# Nanobody design against a PadR family regulator

Target, a PadR family transcriptional regulator from Bacillota: MNSKYERQLKKGVLEILVLKLLDQQTMYGYQIIQTLKDYSNSMFLLKEGTLYPILYRLEDEGCLTSFWNHSDSKDVPKKFYKITEKGKQTLKELIDLWTVFSLEVSKILEDSKDE

Starting nanobody, numbered sequentially along its chain: DVQLVESGGGLVQAGGSLRLSCAASGFAFSIVDMYWGRQAPGKGREWVSGIDPRTLSTAYASSVKGRFTISRDNAKNTLYLQMNNLKPEDTALYYCVKELDIDDDGDDNYDDGFYWGQGTQVTVSS

Modelled complex:
């Protein structure tokens, strides 16, 4: 069971992580959920109530497109999400921002040696 | 708990029509894609159709395209399948289908990341 604080911290990064996964591979919703769980050793357990609003916002912003995988196979066709060129540029900017953000936060959180 | 309860199946002559319904509960129906699937006697499960909750864009298996129409009513948490010009090959158990959420599906019986409802039988006579 995640704490309130853990959920608040995760929410700020989930969009970056979803974009990153889709930069590596075009995926459908359940695949994103499982891949994030596996990559994060279950640190990020992304429920559909959180995932789909993220996907829809990114799609509205032009960072993702979606398409149905129409196949003549008997397998269930899936709706896949694909990162756009705008999405790749946005991801690069978010990673750069995160890098600076996390360094500055760590500097503030470090203990002082003055005592 | 997720529940998907299909209804509207029956016996119909070739060329006829049926309308299936699926009552959904236990999840946020209005934000997820929904699907219909089917399983003919002695055959594996196959996909029929899917529908986006927001744009209402649709996908159809080639065998039903132009004959079947998927729709949804997000206010009633209900999924529909209008089946026209039915053929004997459409005879199957029809299922309402939902992509799994993150869960503890800890046995080997899951079916490719989807939850399939109880099913409603459609039988098309020649």
């Amino acid at each position: 069971m995640n704490s309130k604080y853990e959920r608040q911290l995760k929410k700020g990064v989930l969009e970056i992580l979803v974009l990153k996964l889709l930069d590596q591979q075009t995926m459908y919703g359940y695949q994103i959920i499982q891949t994030l769980k596996d990559y994060s050793n279950s640190m990020f357990l992304l429920k559909e109530g959180t995932l789909y609003p993220i996907l829809y916002r990114l799609e509205d912003e032009g960072c993702l497109t979606s398409f149905w995988n129409h196949s003549d196979s008997k397998d269930v066709p899936k709706k896949f999400y694909k990162i756009t060129e705008k999405g790749k540029q946005t991801l690069k900017e978010l990673i750069d921002l995160w890098t600076v953000f996390s360094l500055e936060v760590s500097k503030i959180l470090e203990d002082s040696k003055d005592e | 708990d997720v529940q998907l309860v299909e209804s509207g199946g029956g016996l119909v002559q070739a060329g006829g029509s049926l309308r299936l319904s699926c009552a959904a509960s236990g999840f946020a129906f209005s934000i997820v894609d929904m699907y219909w699937g089917r399983q003919a006697p002695g055959k594996g499960r196959e996909w029929v159709s899917g529908i986006d909750p927001r744009t209402l864009s649709t996908a159809y298996a080639s065998s039903v395209k132009g004959r079947f129409t998927i729709s949804r009513d997000n206010a009633k948490n209900t999924l529909y399948l209008q089946m026209n010009n039915l053929k004997p090959e459409d005879t199957a158990l029809y299922y309402c289908v939902k992509e799994l959420d993150i869960d503890d599906d800890g046995d080997d019986n899951y079916d490719d990341g989807f939850y399939w409802g109880q099913g409603t039988q459609v039988t098309v006579s020649s």

All structures and binding effects here are computational predictions, not measurements.

## Round 1

How is Ile31→Leu + Ile102→Pro + Phe114→Leu predicted to fare against the starting baseline?

Result: Far worse, with no reliable pose. In the baseline, CDR1's Ile31 rests on target Gly49, while in CDR3 Ile102 packs against target Ile33, Lys37, Leu45 and Lys47, and Phe114 against target Val76 and Lys78. Proline may distort the loop, but no mutation is tested alone here.

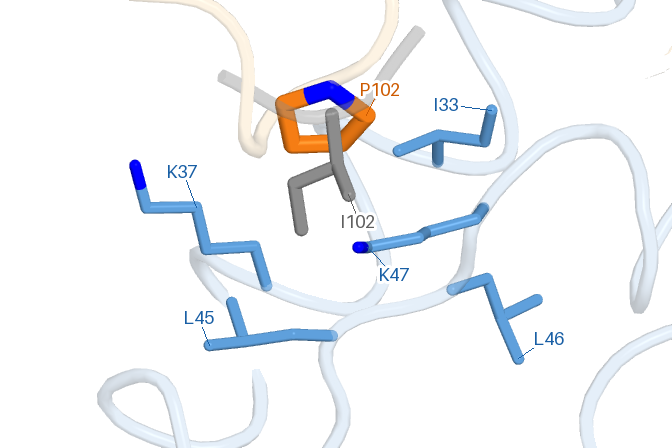
Ile102→Pro near target Ile33, Lys37 and Leu45, with the old side chain gray, the new orange and target residues blue. In every panel, a dashed line is a polar contact in that particular model; a bond that most other predictions lack is treated as absent in the text.

## Round 2

Would Gly50→Phe + Asp52→Gly be expected to bind less well than the baseline?

Result: Yes, much less well, and its placement is uncertain. These CDR2 mutations add bulk where Gly50 grazes target Trp68 and remove Asp52's salt bridge to target Lys79. Either could be responsible.

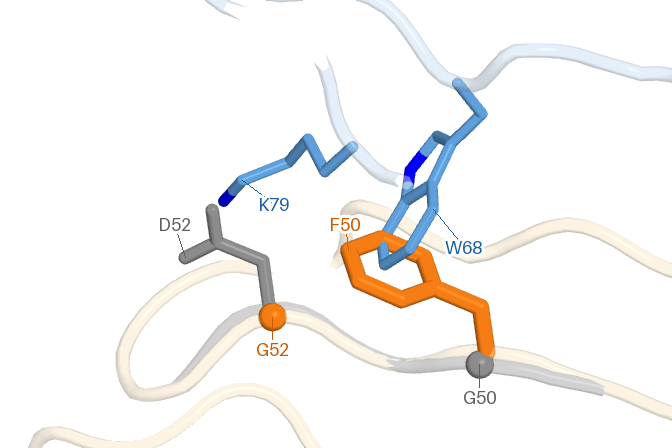
Gly50→Phe + Asp52→Gly, overlaid on the earlier pose, near target Trp68 and Lys79.

## Round 3

Is Thr58→Val + Gly113→Phe modelled as a tighter or looser binder?

Result: Far looser, without a dependable pose. CDR2's Thr58 only brushes target Trp68, and CDR3's Gly113 target Tyr30. Such faint contacts explain little, though replacing flexible glycine could strain the loop.

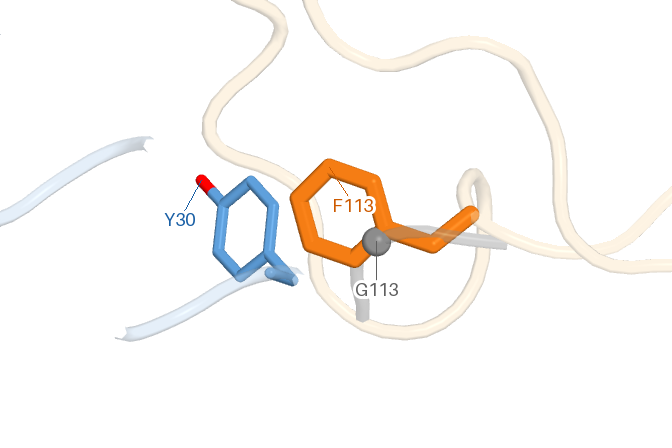
Gly113→Phe beside target Tyr30.

## Round 4

How does Ala28→Asn + Asp52→Tyr change predicted binding?

Result: It erodes binding severely, leaving the pose unresolved. CDR1's Ala28 has little contact with target Glu48, whereas Asp52 pairs with target Lys79. Both variants lacking that acid do badly, suggesting the charge matters, although each carries another mutation.

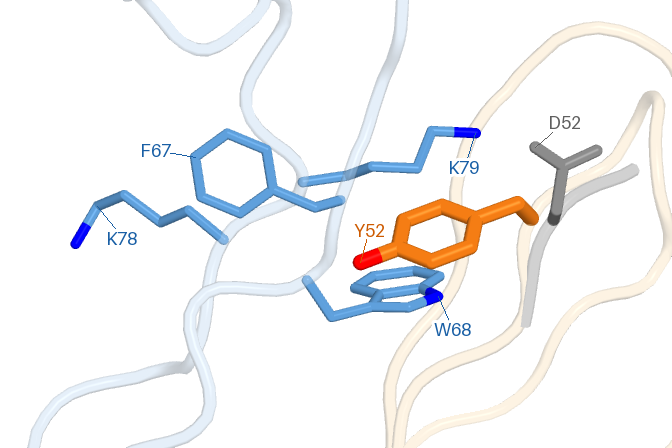
Asp52→Tyr, overlaid on the earlier pose, near target Trp68 and Lys79.

## Round 5

Can Asp101→Ile be made without losing predicted binding?

Result: No, binding likely drops, and no convincing pose emerges. CDR3's Asp101 lies against target Lys47 and Glu48 and hydrogen-bonds to the latter's backbone. Isoleucine removes a possible repulsion between acids, but its side chain cannot hydrogen-bond, which may matter more.

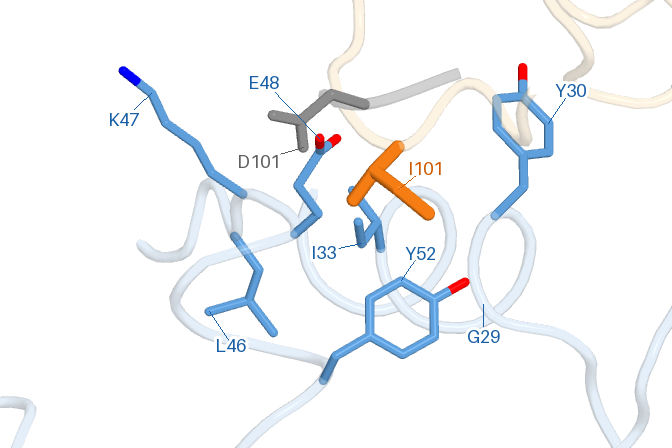
Asp101→Ile near target Lys47 and Glu48.

## Round 6

Will Ala28→Pro + Asp105→Glu let the modelled binder engage more strongly?

Result: Yes, and it becomes the baseline. Pro28 packs against target Glu48, which alanine hardly reaches. In CDR3, Asp105 has no lasting contact, while the longer glutamate just reaches target Lys37. Binder Ile31 gains packing on target Pro53, and binder Glu99 loses it on target Tyr28. Either mutation could supply the benefit.

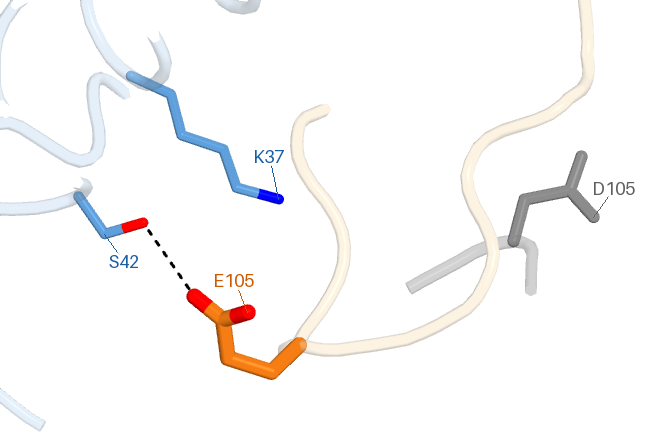
Asp105→Glu near target Lys37, with the old binder overlaid on the new pose.

## Round 7

How is Arg54→Lys + Asp101→Thr predicted to fare against the baseline?

Result: Far worse, with no trustworthy pose. CDR2's Arg54 lies on target Tyr56 and forms salt bridges with target Glu59 and Asp60. Lysine keeps the charge but may not span both acids, and threonine may be too short to reproduce Asp101's hydrogen bond.

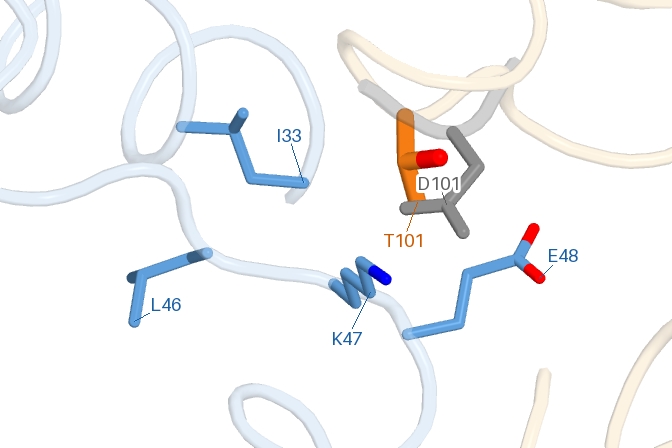
Asp101→Thr near target Lys47 and Glu48.

## Round 8

Would Glu99→Leu + Leu100→Ile + Ile102→Arg be expected to bind less well?

Result: Yes, by a wide margin, and the pose is unreliable. In the baseline's CDR3, Glu99 and Leu100 pack against target Tyr30, with Glu99 also hydrogen-bonding to its backbone. Leucine cannot supply that bond, and arginine would bring positive charge near target Lys37 and Lys47. Their separate costs are unknown.

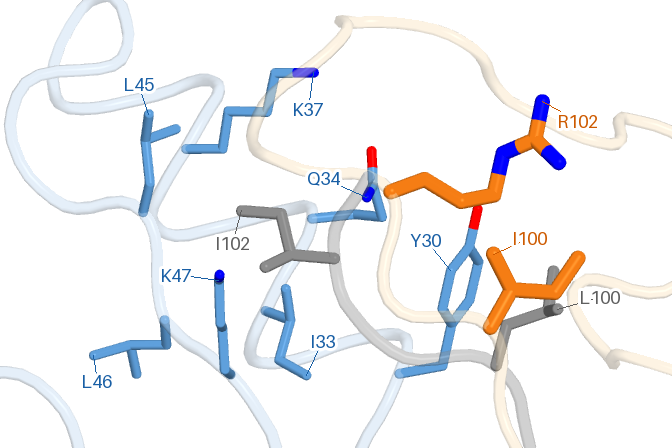
Leu100→Ile + Ile102→Arg near target Tyr30, Ile33, Lys37 and Lys47.

## Round 9

Is Ile31→Leu modelled as tighter or looser than the baseline?

Result: Tighter, so it is carried forward. Like isoleucine, Leu31 packs against target Gly49 and Pro53 and makes a backbone hydrogen bond with target Tyr56. Unchanged contacts cannot explain the gain; leucine's shape may simply fit better. Round 1's loss therefore probably comes from its other mutations.

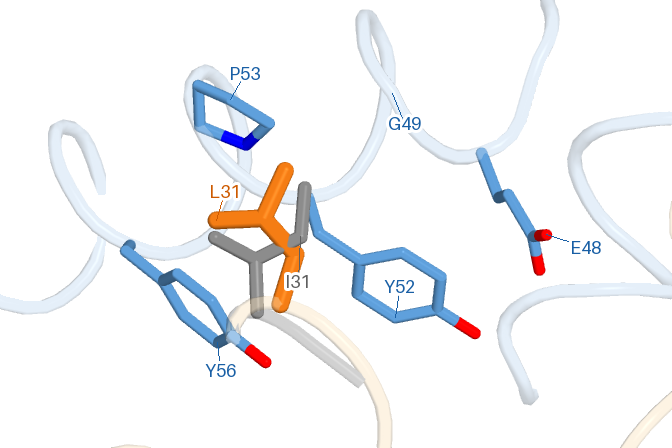
Ile31→Leu near target Gly49, Pro53 and Tyr56.

## Round 10

How does Ile51→Ser change predicted binding?

Result: It erodes binding. Both side chains make only glancing contact with target Trp68, and binder Asp52 even gains packing against target Lys79. The contacts do not account for the loss; isoleucine may support CDR2 from within.

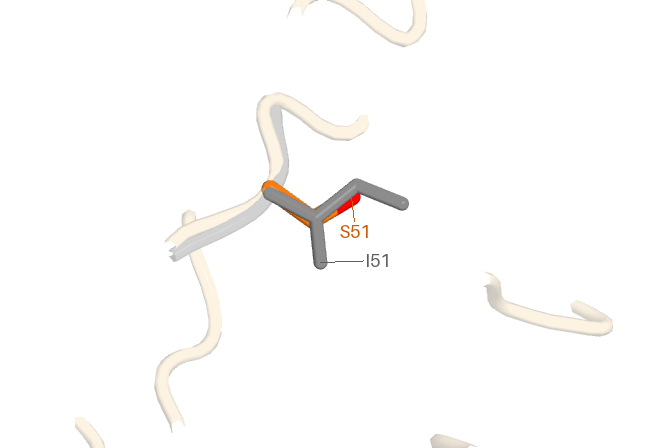
Ile51→Ser, with no target residue close enough to draw.

## Round 11

Can Lys98→Leu + Ile102→Tyr be made without losing predicted binding?

Result: No, binding likely drops sharply, and the placement is doubtful. Leucine removes the salt bridge from CDR3's Lys98 to target Glu48. Tyrosine may also be too large for Ile102's place beside target Ile33 and Leu45.

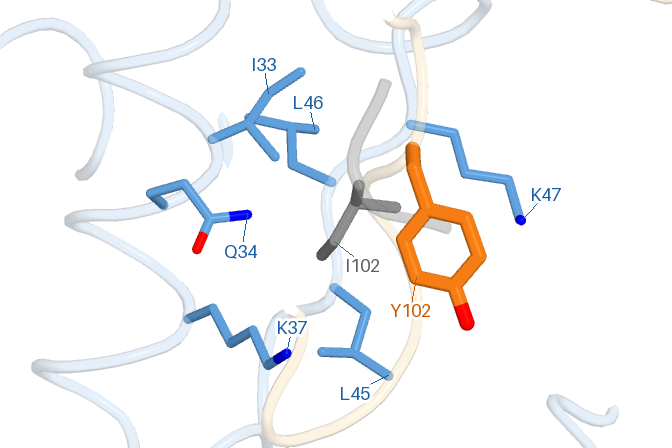
Ile102→Tyr, overlaid on the earlier pose, near target Ile33, Lys37 and Leu45.

## Round 12

Will Glu99→Trp let the modelled binder engage more strongly?

Result: No, far less strongly. Tryptophan packs against target Tyr28, Tyr30 and Lys78 but gives up the hydrogen bond to Tyr30's backbone. Binder Leu100 also loses its packing on target Tyr30, and CDR1's Asp33 its salt bridge to target Lys79. Extra bulk apparently cannot replace a well-placed polar group, consistent with round 8.

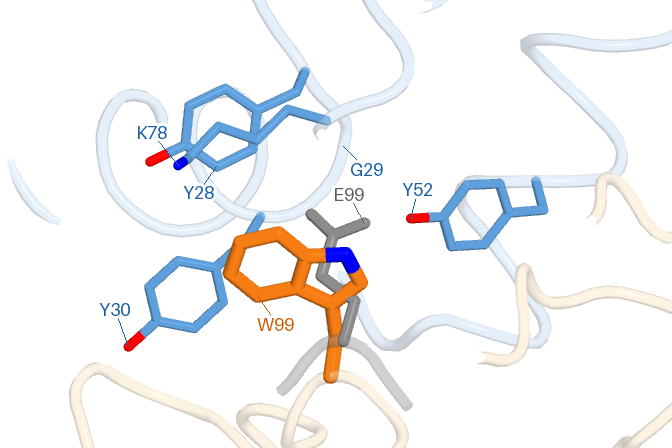
Glu99→Trp near target Tyr28, Tyr30 and Lys78.

## Round 13

How is Val32→Glu + Arg54→Gly predicted to fare against the baseline?

Result: Far worse, with no settled pose. CDR1's Val32 packs against target Glu48 and Tyr52, so glutamate would put like charges together. Glycine also removes Arg54's salt bridges to target Glu59 and Asp60. Both changes plausibly hurt.

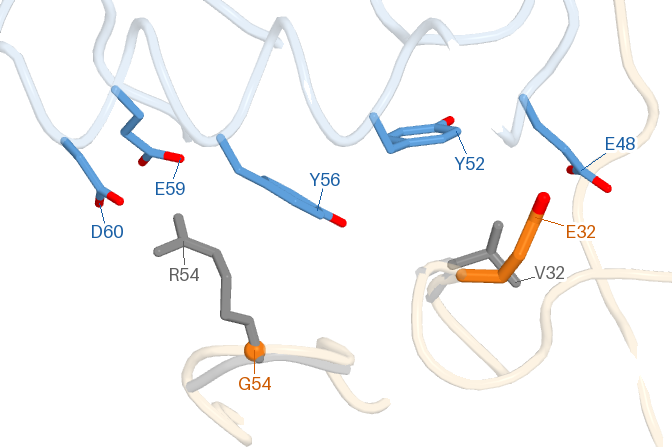
Val32→Glu + Arg54→Gly, overlaid on the earlier pose, near target Glu48, Tyr52, Glu59 and Asp60.

## Round 14

Would Ser57→Ala + Asp107→Ser + Tyr110→Ala be expected to bind less well?

Result: No, it would bind better, and it becomes the baseline. CDR2 position 57 only skims target Trp68, and CDR3 positions 107 and 110 make no persistent contact, before or after. Elsewhere, binder Glu99 gains a hydrogen bond to target Tyr52, and binder Glu105 now packs against and hydrogen-bonds to target Tyr30, while binder Ile102 loses packing on target Lys47. The trio may act indirectly, letting CDR3 settle differently.

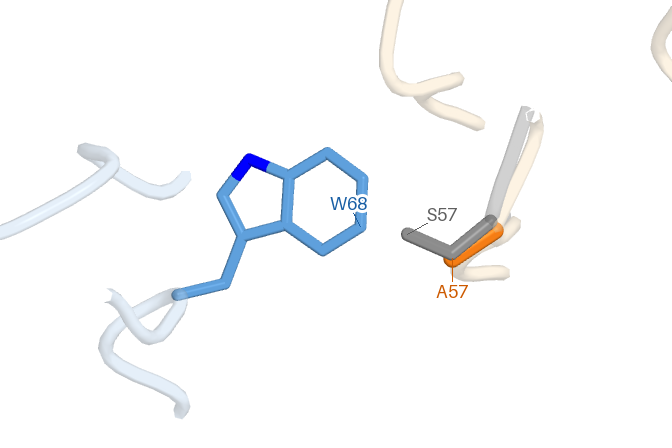
Ser57→Ala beside target Trp68.

## Round 15

Is Asp101→Asn + Asp112→Asn modelled as tighter or looser?

Result: Neither; predicted affinity roughly matches the baseline, which stays. Asn101 still packs against and hydrogen-bonds to target Glu48. In CDR3, Asn112 merely brushes target Asp75, removing a like-charge pairing. Neutralizing both acids brings no net gain, but suggests that position 101 needs aspartate's shape and polarity more than its charge.

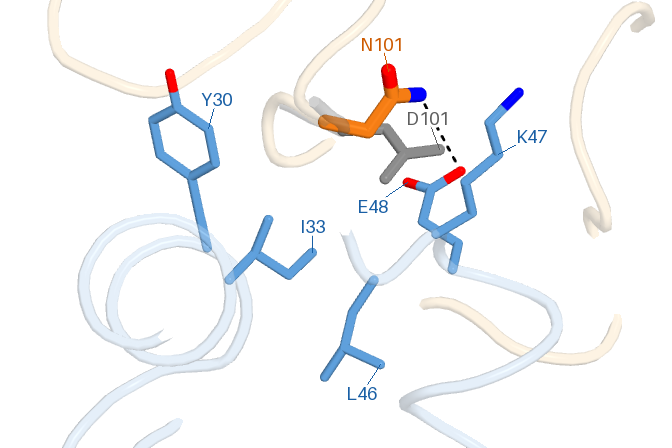
Asp101→Asn near target Lys47 and Glu48.

## Round 16

How does Pro28→Ala + Ile102→Gly + Glu105→Asp change predicted binding?

Result: It erodes binding. Ala28 scarcely meets target Glu48, and Gly102 gives up isoleucine's packing on target Ile33 and Lys37. The shorter Asp105 loses glutamate's hydrogen bonds to target Tyr30 and Gln34 and its salt bridge to target Lys37. Binder Glu99 and Asp101 each lose a hydrogen bond too. Shortened reach probably matters, though no single mutation can be blamed.

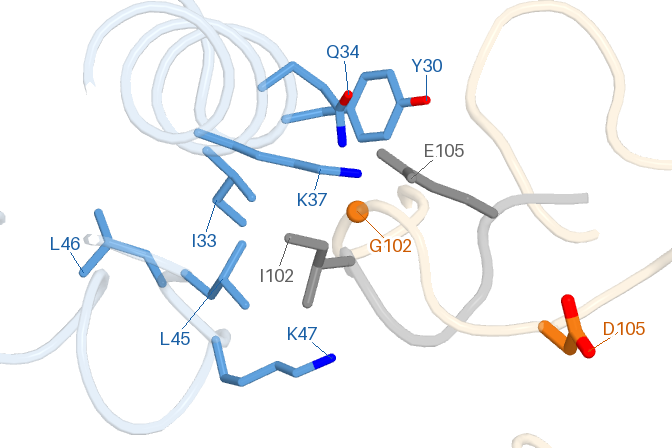
Ile102→Gly + Glu105→Asp near target Tyr30, Ile33, Gln34 and Lys37.

## Round 17

Can Tyr35→Gly + Pro53→Gly + Ile102→Val be made without losing predicted binding?

Result: No, binding likely drops steeply. CDR1's Tyr35 packs against target Trp68, Val76 and Pro77, hydrogen-bonding to Trp68 and Pro77's backbone; glycine keeps none of this. CDR2 position 53 grazes target Tyr56 either way, and Val102 only brushes isoleucine's partners. Binder Asp33 loses its salt bridge, and framework Glu46 and Trp47 lose contacts with target Lys74. Removing tyrosine may loosen this whole region, but its effect is not isolated.

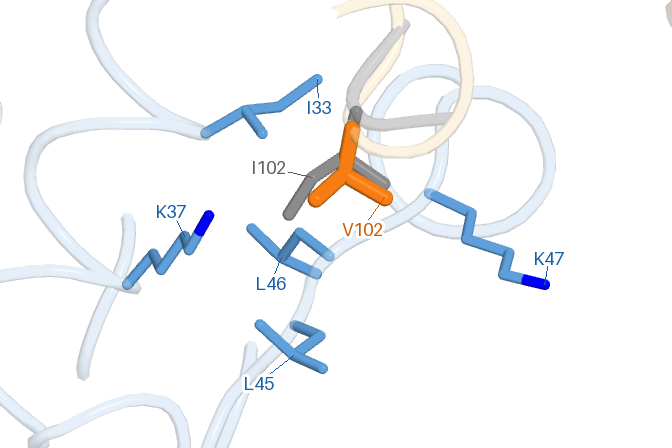
Ile102→Val near target Ile33, Lys37 and Leu45.

## What the predictions favor

The best design comes from round 14 and carries Ala28→Pro + Ile31→Leu + Ser57→Ala + Asp105→Glu + Asp107→Ser + Tyr110→Ala. It is predicted to bind far better than the start, with a confidently modelled interface.

Final sequence: DVQLVESGGGLVQAGGSLRLSCAASGFPFSLVDMYWGRQAPGKGREWVSGIDPRTLATAYASSVKGRFTISRDNAKNTLYLQMNNLKPEDTALYYCVKELDIDDEGSDNADDGFYWGQGTQVTVSS

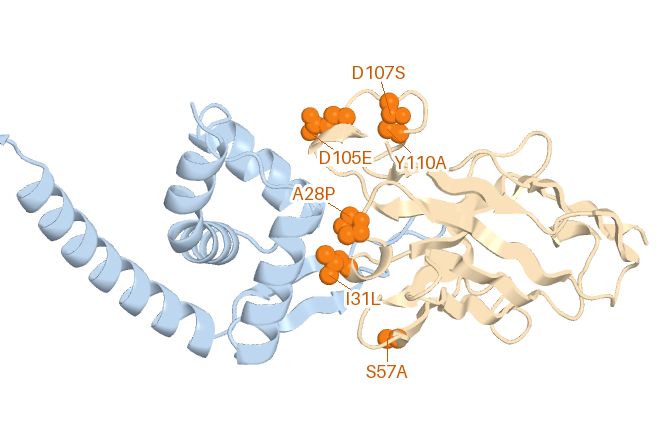
The final complex, with the target pale blue, the binder pale orange and side chains differing from the start as orange spheres.

The predictions favor matched charges: binder Asp33 and Asp52 at target Lys79, Arg54 at target Glu59 and Asp60, Lys98 at target Glu48, and Asp103 at target Lys47. Around target Tyr30, they favor glutamates long enough to hydrogen-bond at binder positions 99 and 105. Position 101 suits aspartate, or apparently asparagine.

Packing favors moderately sized nonpolar binder residues: Pro28, Leu31 and Val32 along the target helix spanning Glu48 to Tyr56, Leu100 on target Tyr30, and Ile102 on target Ile33. The binder's aromatic Tyr35, Trp47, Phe114 and Trp116 hold the target loop around Val76.

The single mutations argue against tryptophan at binder position 99, isoleucine at 101 and serine at 51. Combined mutations argue, less conclusively, against disturbing the salt bridges, removing Tyr35 or replacing Ile102.